Engineer: The target is a nucleoid-associated protein from Planctomycetota, possibly just one domain of it, and the binder is a nanobody.

Target sequence: MFKGLGNLGNIASMMGSLQSLPQKIEELNERMKSERVTGSSPCGRVSVTMNGAGQVESVQIEEGLQGSESEQAVMEATNEAGASAKELFASSIRDMTSEMDLNLPGMDGILSSLTGR

Starting nanobody: QVQLQESGGGLVQAGGSLRLSCAASGRTSSIYAMGWFRQAPGKEREFVATIKLRLGSTYYTDSVKGRFTISRDNAKNTVYLQMNSLKPDDTAVYYCAAVLSYDFLPGKEEYYDYWGQGTQVTVSS

Computed backbone of the complex, before any changes:
């Protein structure tokens, strides 16, 4: 039943990991600005490229698409890109916490809720 | 490494139905989307349908909309293509393909990282 030394070591290691967390989050945010996702309309005629921080970087509209049809397709592609960016962000958080050896109970459920699974 | 195995192809009369299956194995957690392409004799391989596994978003080429339905069973790492109202023009080898990247266009085969061996679908008049 003696767990005292192991517990102190685990607590110290976790505190060290948590103390580096602000810097790791800053690094993650910078990486999100450089990472890309693409959302496409269901018709396939519009695509939107967005970075992991949610900024639209390009919109490509098939020649000849006009009026309300183009507006609908742009909306659909943009929403899909946004959903993809949220998924990329959640995946990146999981990778970061794994690299830090920071196994928080319930993290997968929290991240799934944030992406709207 | 990811391996894809198609099944469900065969011979069917026009107007009939078939369901194709594609089971993924190996590092399946890395797969973002799975889809189907087809190649008729003497023609280039063309896009049929794709589904983003976690998001559920689906994409179809125009000639199959309303007749084909792509679906997924993530617990079995399997996607399905339900093909209804089949026409002789649907005759082709159907290939399953998988994408690992969030930055891909569903209809462009160069974005697909892994491919199955194909299954023959023949629709007779």
């Amino acid at each position: 039943m003696f767990k005292g030394l192991g517990n102190l070591g685990n607590i110290a290691s976790m505190m060290g990991s948590l103390q580096s967390l602000p810097q790791k989050i800053e690094e993650l945010n910078e990486r999100m600005k450089s990472e890309r996702v693409t959302g496409s309309s269901p018709c396939g005629r519009v695509s939107v490229t967005m970075n992991g921080a949610g900024q639209v970087e390009s919109v490509q509209i098939e020649e000849g698409l006009q009026g309300s049809e183009s507006e609908q397709a742009v909306m659909e592609a943009t929403n899909e890109a946004g959903a993809s960016a949220k998924e990329l962000f959640a995946s990146s958080i999981r990778d970061m916490t794994s690299e830090m050896d920071l196994n928080l109970p319930g993290m997968d459920g929290i991240l799934s809720s944030l992406t709207g699974r | 490494q990811v391996q894809l195995q198609e099944s469900g192809g065969g011979l069917v009369q026009a107007g009939g139905s078939l369901r194709l299956s594609c089971a993924a194995s190996g590092r399946t957690s890395s797969i973002y989307a799975m889809g189907w392409f087809r190649q008729a004799p003497g023609k280039e391989r063309e896009f049929v349908a794709t589904i983003k596994l976690r998001l559920g978003s689906t994409y179809y080429t125009d000639s199959v909309k309303g007749r084909f339905t792509i679906s997924r069973d993530n617990a079995k790492n399997t996607v399905y293509l339900q093909m209804n109202s089949l026409k002789p023009d649907d005759t082709a080898v159907y290939y399953c393909a998988a994408v690992l990247s969030y930055d891909f266009l569903p209809g462009k085969e160069e974005y697909y990282d892994y491919w199955g061996q194909g299954t023959q679908v023949t629709v007779s008049s």

Where does the nanobody sit?

Analyst: Its CDR2 and CDR3 loops, with a little of CDR1, cover the target's strand from R36 to S40 and the helix carrying E80, A83, S84, E87 and L88. Numbering runs sequentially along each chain rather than by an antibody scheme. However plausible they look, all structures and binding effects here are computed, not measured.

Engineer: Nanobody K52, in CDR2, lies against target E80, forms a salt bridge with it and hydrogen-bonds to S84. I'm tempted to drop K52R from the panel. Would I miss a better binder?

Analyst: No, it is predicted to bind about the same, so the starting sequence remains the working design. Arginine keeps those contacts and adds a hydrogen bond to the target's T38 backbone, while nanobody R54 ends up near the like-charged target R94. Either positive side chain seems to suit E80.

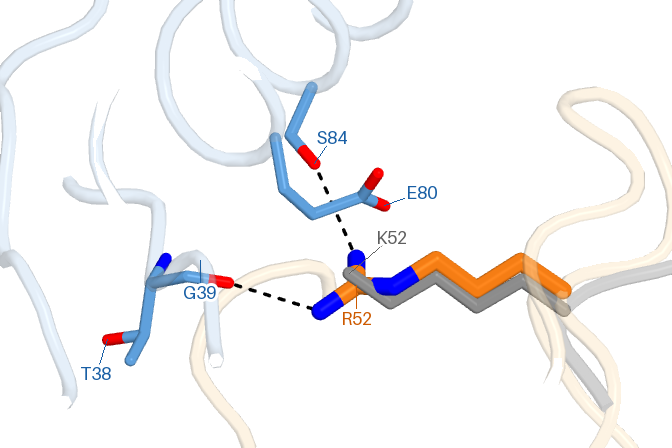
K52R beside target T38, G39, E80 and S84, with the old side chain gray, the new one orange and target residues blue. The close-ups each come from a single predicted structure, whose polar contacts are dashed; the discussion ignores those that don't recur across predictions.

Engineer: Is K52L/Y59Q an improvement? Besides the lysine, it replaces CDR2's Y59, which rests on target S40 and hydrogen-bonds to E80.

Analyst: No, the prediction is a step backward. L52 meets target T38, Q59 bonds to the backbone of S41 and P42, and the pose shifts, breaking nanobody R54's salt bridge to target E87. Both positions give up E80, which probably loosens the hold on the helix.

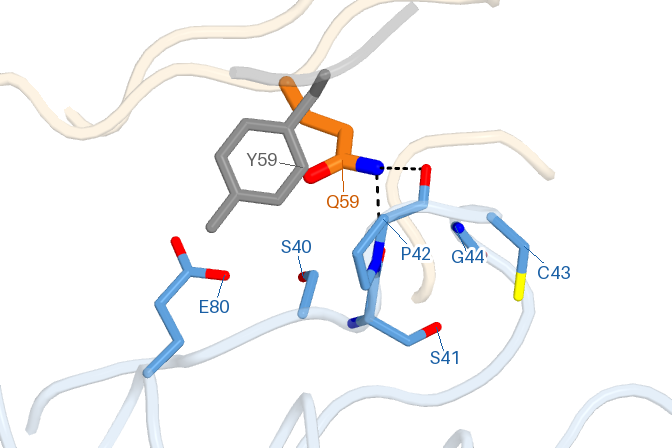
Y59Q with target S40, S41, P42, C43, G44 and E80.

Engineer: Where does R54I/F104Y stand? R54 in CDR2 leans on target E87 and pairs with its charge, while F104 in CDR3 only grazes T38.

Analyst: Far behind the working design, with no reliable pose predicted. Isoleucine cannot form the salt bridge and tyrosine adds a hydroxyl that needs room, but either mutation could be responsible.

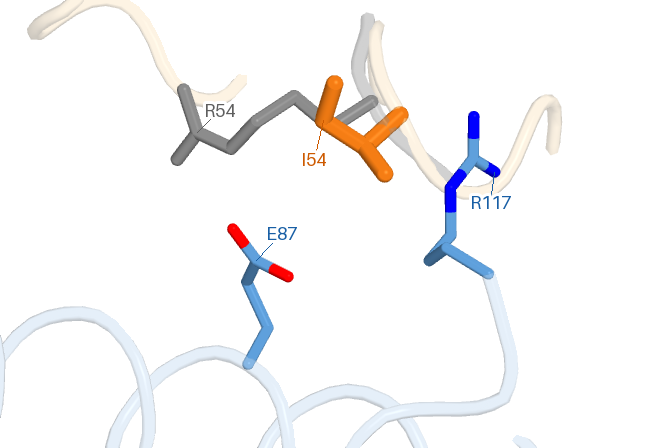
R54I with target E87 and R117.

Engineer: L55 in CDR2 touches target A83, and S101 in CDR3 makes no lasting contact. Would dropping L55I/S101N cost me a better binder?

Analyst: Yes, keep it; predicted binding improves, and it becomes the working design. I55 spreads across target A83, S84 and E87, and nanobody S57 now rests on E80. N101 stays off the target. Isoleucine's branching may fit the helix more snugly, though an indirect effect of N101 remains possible.

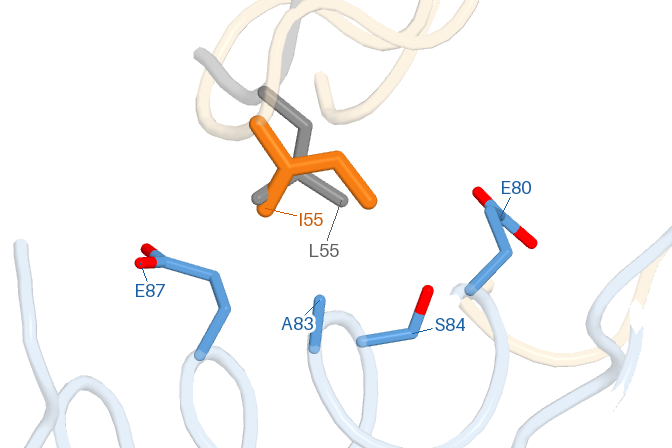
L55I with target E80, A83, S84 and E87.

Engineer: Does Y59N/Y102L improve on that? Y59 contacts target S40 and E80. Y102, in CDR3, nestles against V37, E87 and L88, and its backbone hydrogen-bonds to that of T38.

Analyst: No, modelled binding slips. N59 bonds to the target's S41 and P42 backbone, and L102 moves to R36 and T49, still bonding to T38 through its backbone. The pose shifts and nanobody K52 loses its packing on target E80. Leucine may be too short to bridge strand and helix, although position 59 changes too.

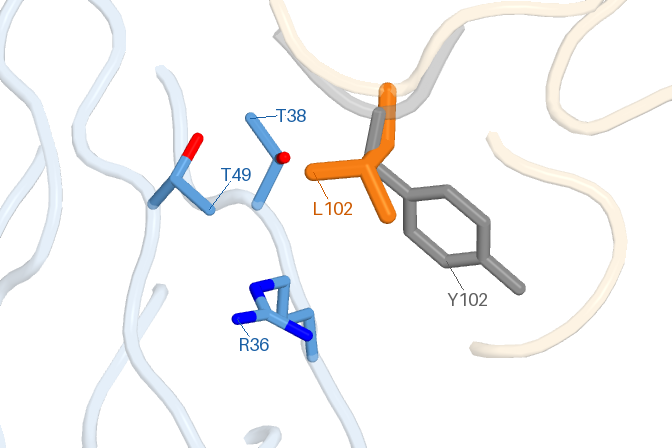
Y102L with target R36, T38 and T49, the old binder laid onto the new pose.

Engineer: How does Y32T/Y102W compare? Y32 in CDR1 hydrogen-bonds to target S84, and Y102 lies between strand and helix.

Analyst: It falls far behind, and the prediction finds no convincing pose. Tryptophan may be too bulky for that space, and threonine is probably too short to reach S84. The two effects cannot be separated.

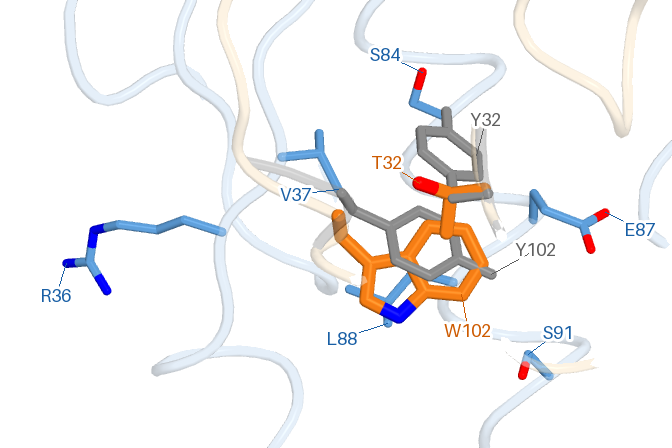
Y102W and Y32T laid onto the earlier design's pose, with target R36, V37, S84, E87, L88 and S91.

Engineer: K52 and S57 of CDR2 both bond to target E80, and K52 now also reaches the T38 backbone. Would I miss anything by dropping K52Y/S57F?

Analyst: No, drop it; predicted binding declines sharply, with no dependable pose. Two aromatic rings replace a positive charge and a small hydroxyl, which likely crowds E80 and leaves its charge unpaired.

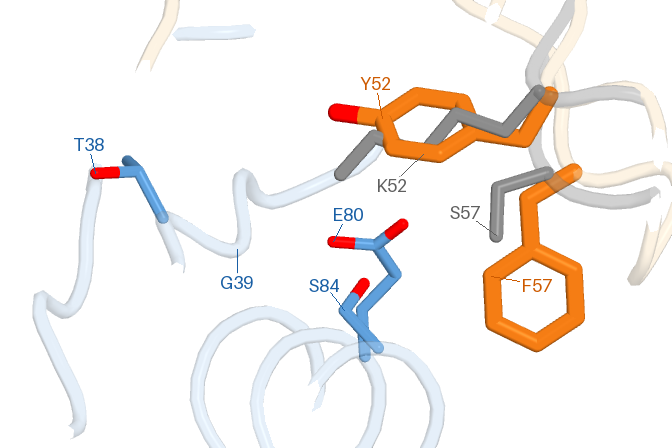
K52Y and S57F laid onto the earlier design's pose, with target T38, G39, E80 and S84.

Engineer: D103 in CDR3 sits against target R36 and hydrogen-bonds to T38. Is D103Y an improvement?

Analyst: Yes, a predicted improvement, and it becomes the working design. Y103 lies across target R36, T38 and T49, and nanobody F104 gains a backbone hydrogen bond to T38. This mutation comes alone, so it earns the credit. A broad ring apparently suits the strand surface better than a short acid, even beside an arginine.

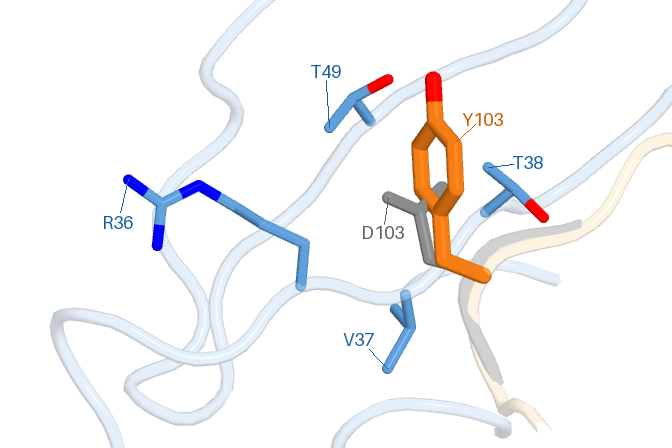
D103Y with target R36, V37, T38 and T49.

Engineer: Where does Y59S/F104L land? Y59 rests on target S40, and F104 has that backbone bond to T38.

Analyst: Far behind in the prediction, without a credible pose. Serine offers little surface to S40. Leucine could still make a backbone bond, but the phenylalanine ring may help shape CDR3, so either loss might matter.

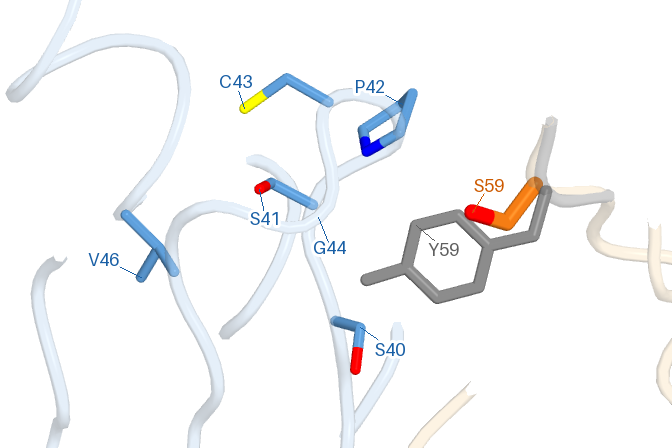
Y59S laid onto the earlier design's pose, with target S40, S41, P42, C43, G44 and V46.

Engineer: I'm inclined to skip K52R/Y103E. K52 holds target E80, S84 and the T38 backbone, and Y103 covers R36, T38 and T49. Would I be passing up a better binder?

Analyst: No, computed binding declines. E103 touches only target R36 and V37, while R52 keeps its bonds to T38 and S84 but lets go of E80. Since K52R alone was neutral earlier, losing the ring is the likelier cause.

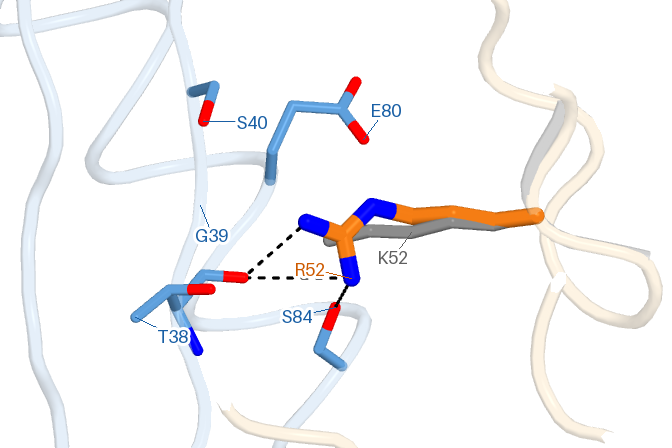
K52R with target T38, G39, S40, E80 and S84.

Engineer: Is Y59S/P106L a gain? Y59 leans on target S40, which P106 in CDR3 only brushes.

Analyst: No, it is a large predicted step backward, with no trustworthy pose. Both Y59S variants fare this way, which casts suspicion on serine, though removing proline could also loosen CDR3.

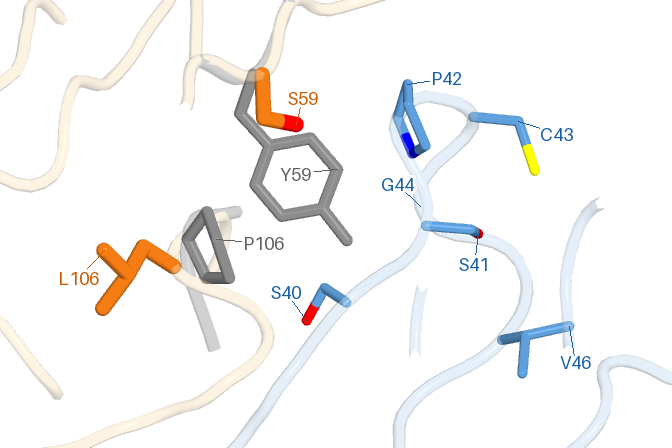
Y59S and P106L laid onto the earlier design's pose, with target S40, S41, P42, C43, G44 and V46.

Engineer: Where does Y32H/R54S stand? Y32 hydrogen-bonds to target S84, and R54 makes the salt bridge to E87.

Analyst: Level with the working design in predicted binding, so it is not carried forward. H32 has no stable contact, S54 still touches target E87, and nanobody I55 picks up E80. Neither the hydrogen bond nor the salt bridge looks essential, so lost charge alone is unlikely to explain R54I/F104Y.

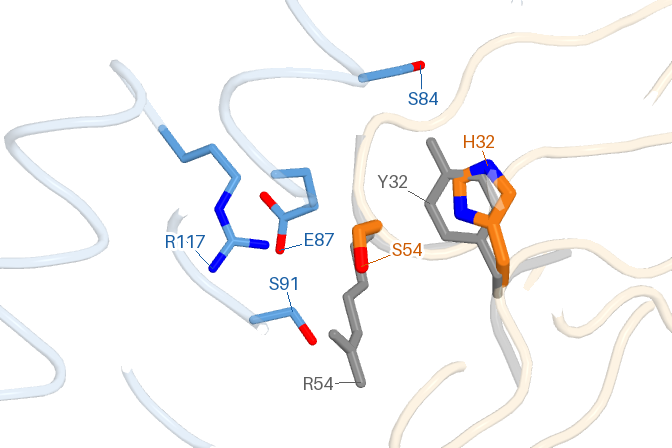
R54S and Y32H with target S84, E87, S91 and R117.

Engineer: Y32F/Y59I replaces the tyrosine bonded to target S84 and the one resting on S40. Would dropping it mean missing a better binder?

Analyst: Yes, keep it; it is expected to bind better and becomes the working design. F32 only skims target S84 and E87, I59 fits against S40 and P42, and nanobody R54 gains a backbone hydrogen bond to target R117. Nonpolar contact with the proline is a plausible reason, but neither mutation is isolated.

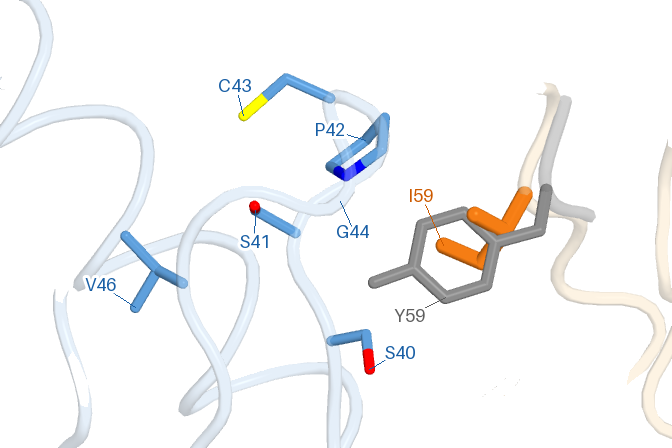
Y59I with target S40, S41, P42, C43, G44 and V46.

Engineer: Is Y103R/F104D an advance? Y103 now covers target R36, V37, T38 and T49, and F104's backbone bonds to T38.

Analyst: No, modelled binding is far worse, and no pose is convincing. Two rings give way to charges, with arginine placed near the target's own R36. Lost packing and repulsion could both contribute.

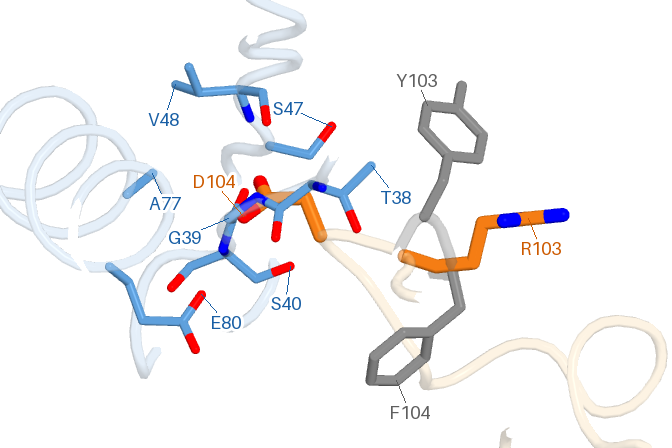
Y103R and F104D laid onto the earlier design's pose, with target T38, G39, S40, S47, V48, A77 and E80.

Engineer: How does K52R/L105Y rank? K52 holds target E80, S84 and T38, while L105 in CDR3 scarcely reaches T38 and S47.

Analyst: Far behind, by prediction. R52 keeps the lysine's contacts, and Y105 presses on target T38 and S47 and hydrogen-bonds to Q60. Meanwhile nanobody R54, I55 and S57 lose contacts with target R117, S84 and E80, respectively. The larger ring may nudge CDR2 out of place, but the contacts do not fully explain so large a decline.

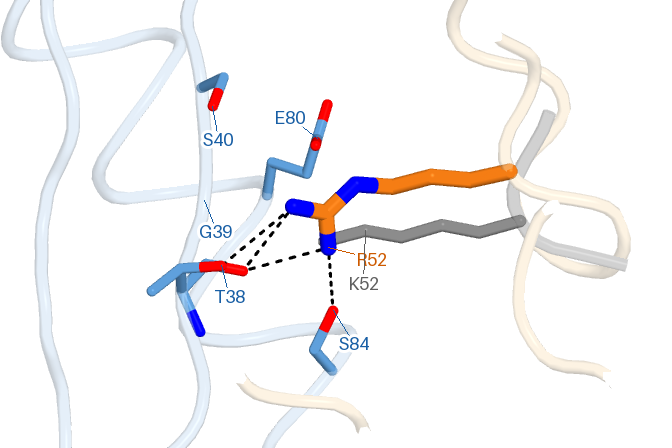
K52R with target T38, G39, S40, E80 and S84.

Engineer: K52R/I55G changes the same lysine, plus the isoleucine spanning target A83, S84 and E87. If I drop it, do I lose a better binder?

Analyst: No, drop it; predicted binding falls steeply. R52 preserves the contacts, but G55 makes no lasting ones, and nanobody R54 trades its bond with target R117 for a close approach of like charges. Glycine probably leaves a gap over the helix and makes the loop floppier.

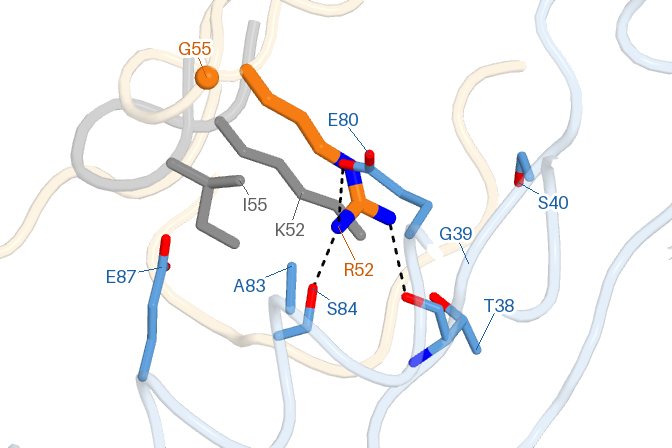
K52R and I55G with target T38, G39, S40, E80, A83, S84 and E87.

Engineer: Does R54F/Y102D improve things? R54 engages target E87 and R117, and Y102 sits against V37, E87 and L88.

Analyst: No, it is predicted to be much worse, with no reliable pose. Aspartate puts a negative charge beside target E87 and two hydrophobic residues, just as the nearby positive charge disappears. That seems a poor match, though F54 may contribute in its own right.

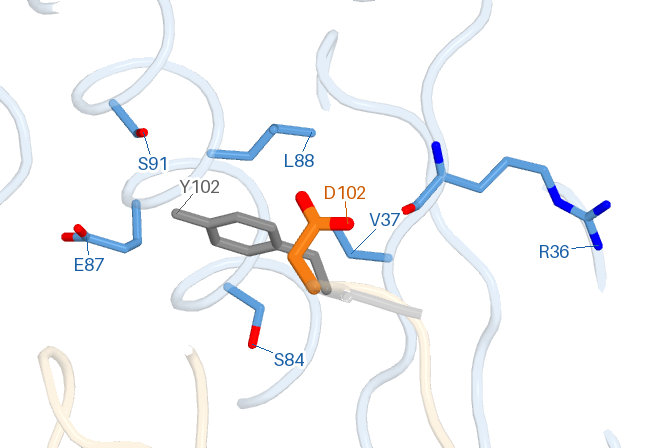
Y102D laid onto the earlier design's pose, with target R36, V37, S84, E87, L88 and S91.

Engineer: Where does F32Y/R54G stand? F32 lightly touches target S84 and E87, and R54 holds E87 and R117.

Analyst: Behind the working design in computed binding. Y32 regains its hydrogen bond to target S84, but G54 hardly reaches E87 or R117, and nanobody I55 and Y103 lose S84 and V37, respectively. Glycine may remove useful packing that even serine provides, although the reversal at position 32 could share the cost.

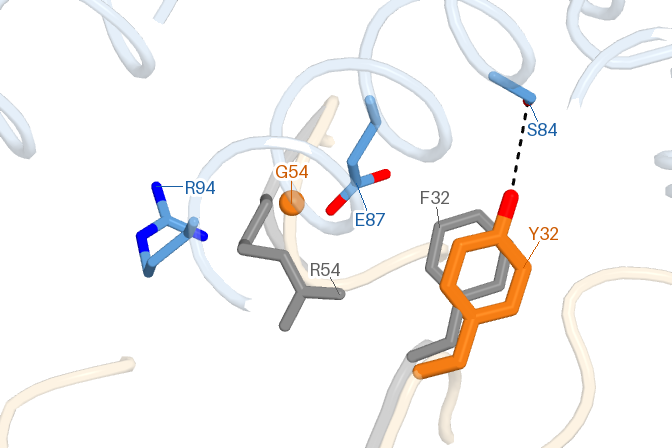
R54G and F32Y with target S84, E87 and R94.

Engineer: Which design is best overall?

Analyst: The one carrying Y32F/L55I/Y59I/S101N/D103Y. It is predicted to bind far better than the start, with a confidently modelled interface.

Final nanobody: QVQLQESGGGLVQAGGSLRLSCAASGRTSSIFAMGWFRQAPGKEREFVATIKLRIGSTIYTDSVKGRFTISRDNAKNTVYLQMNSLKPDDTAVYYCAAVLNYYFLPGKEEYYDYWGQGTQVTVSS

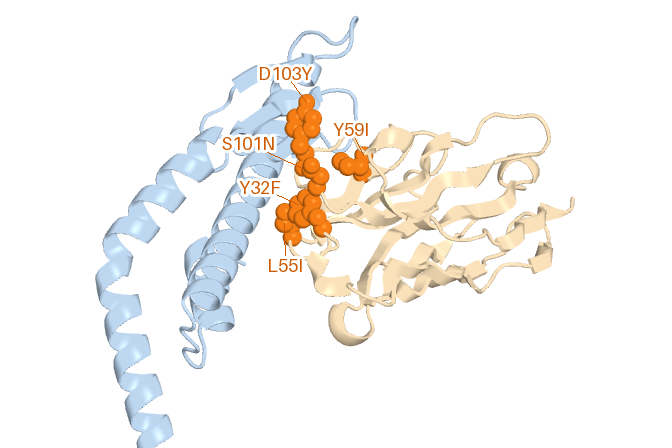
The whole final complex, with the target pale blue, the binder pale orange and side chains that differ from the start as orange spheres.

Engineer: So what does this target want from a binder?

Analyst: The predictions favor close packing over both strand and helix, with polar anchors at target E80 and T38. In CDR2, that means a positive side chain at 52 and a small hydroxyl at 57 for E80, isoleucine at 55 against A83, S84 and E87, and a sizable hydrophobic residue at 59 against S40 and P42. Arginine at 54 pairs with target E87, though serine appears tolerable.

In CDR3, they favor tyrosine at 102 among target V37, E87 and L88, tyrosine at 103 across R36, T38 and T49, and phenylalanine at 104, with the backbones of 102 and 104 bonded to T38.

They disfavor charges at nanobody positions 102 to 104, glycine at 54 or 55, smaller polar residues at 59, and extra bulk at 52, 57, 102 or 105. Most of those warnings come from paired mutations, so they are less certain than the predicted gain from D103Y.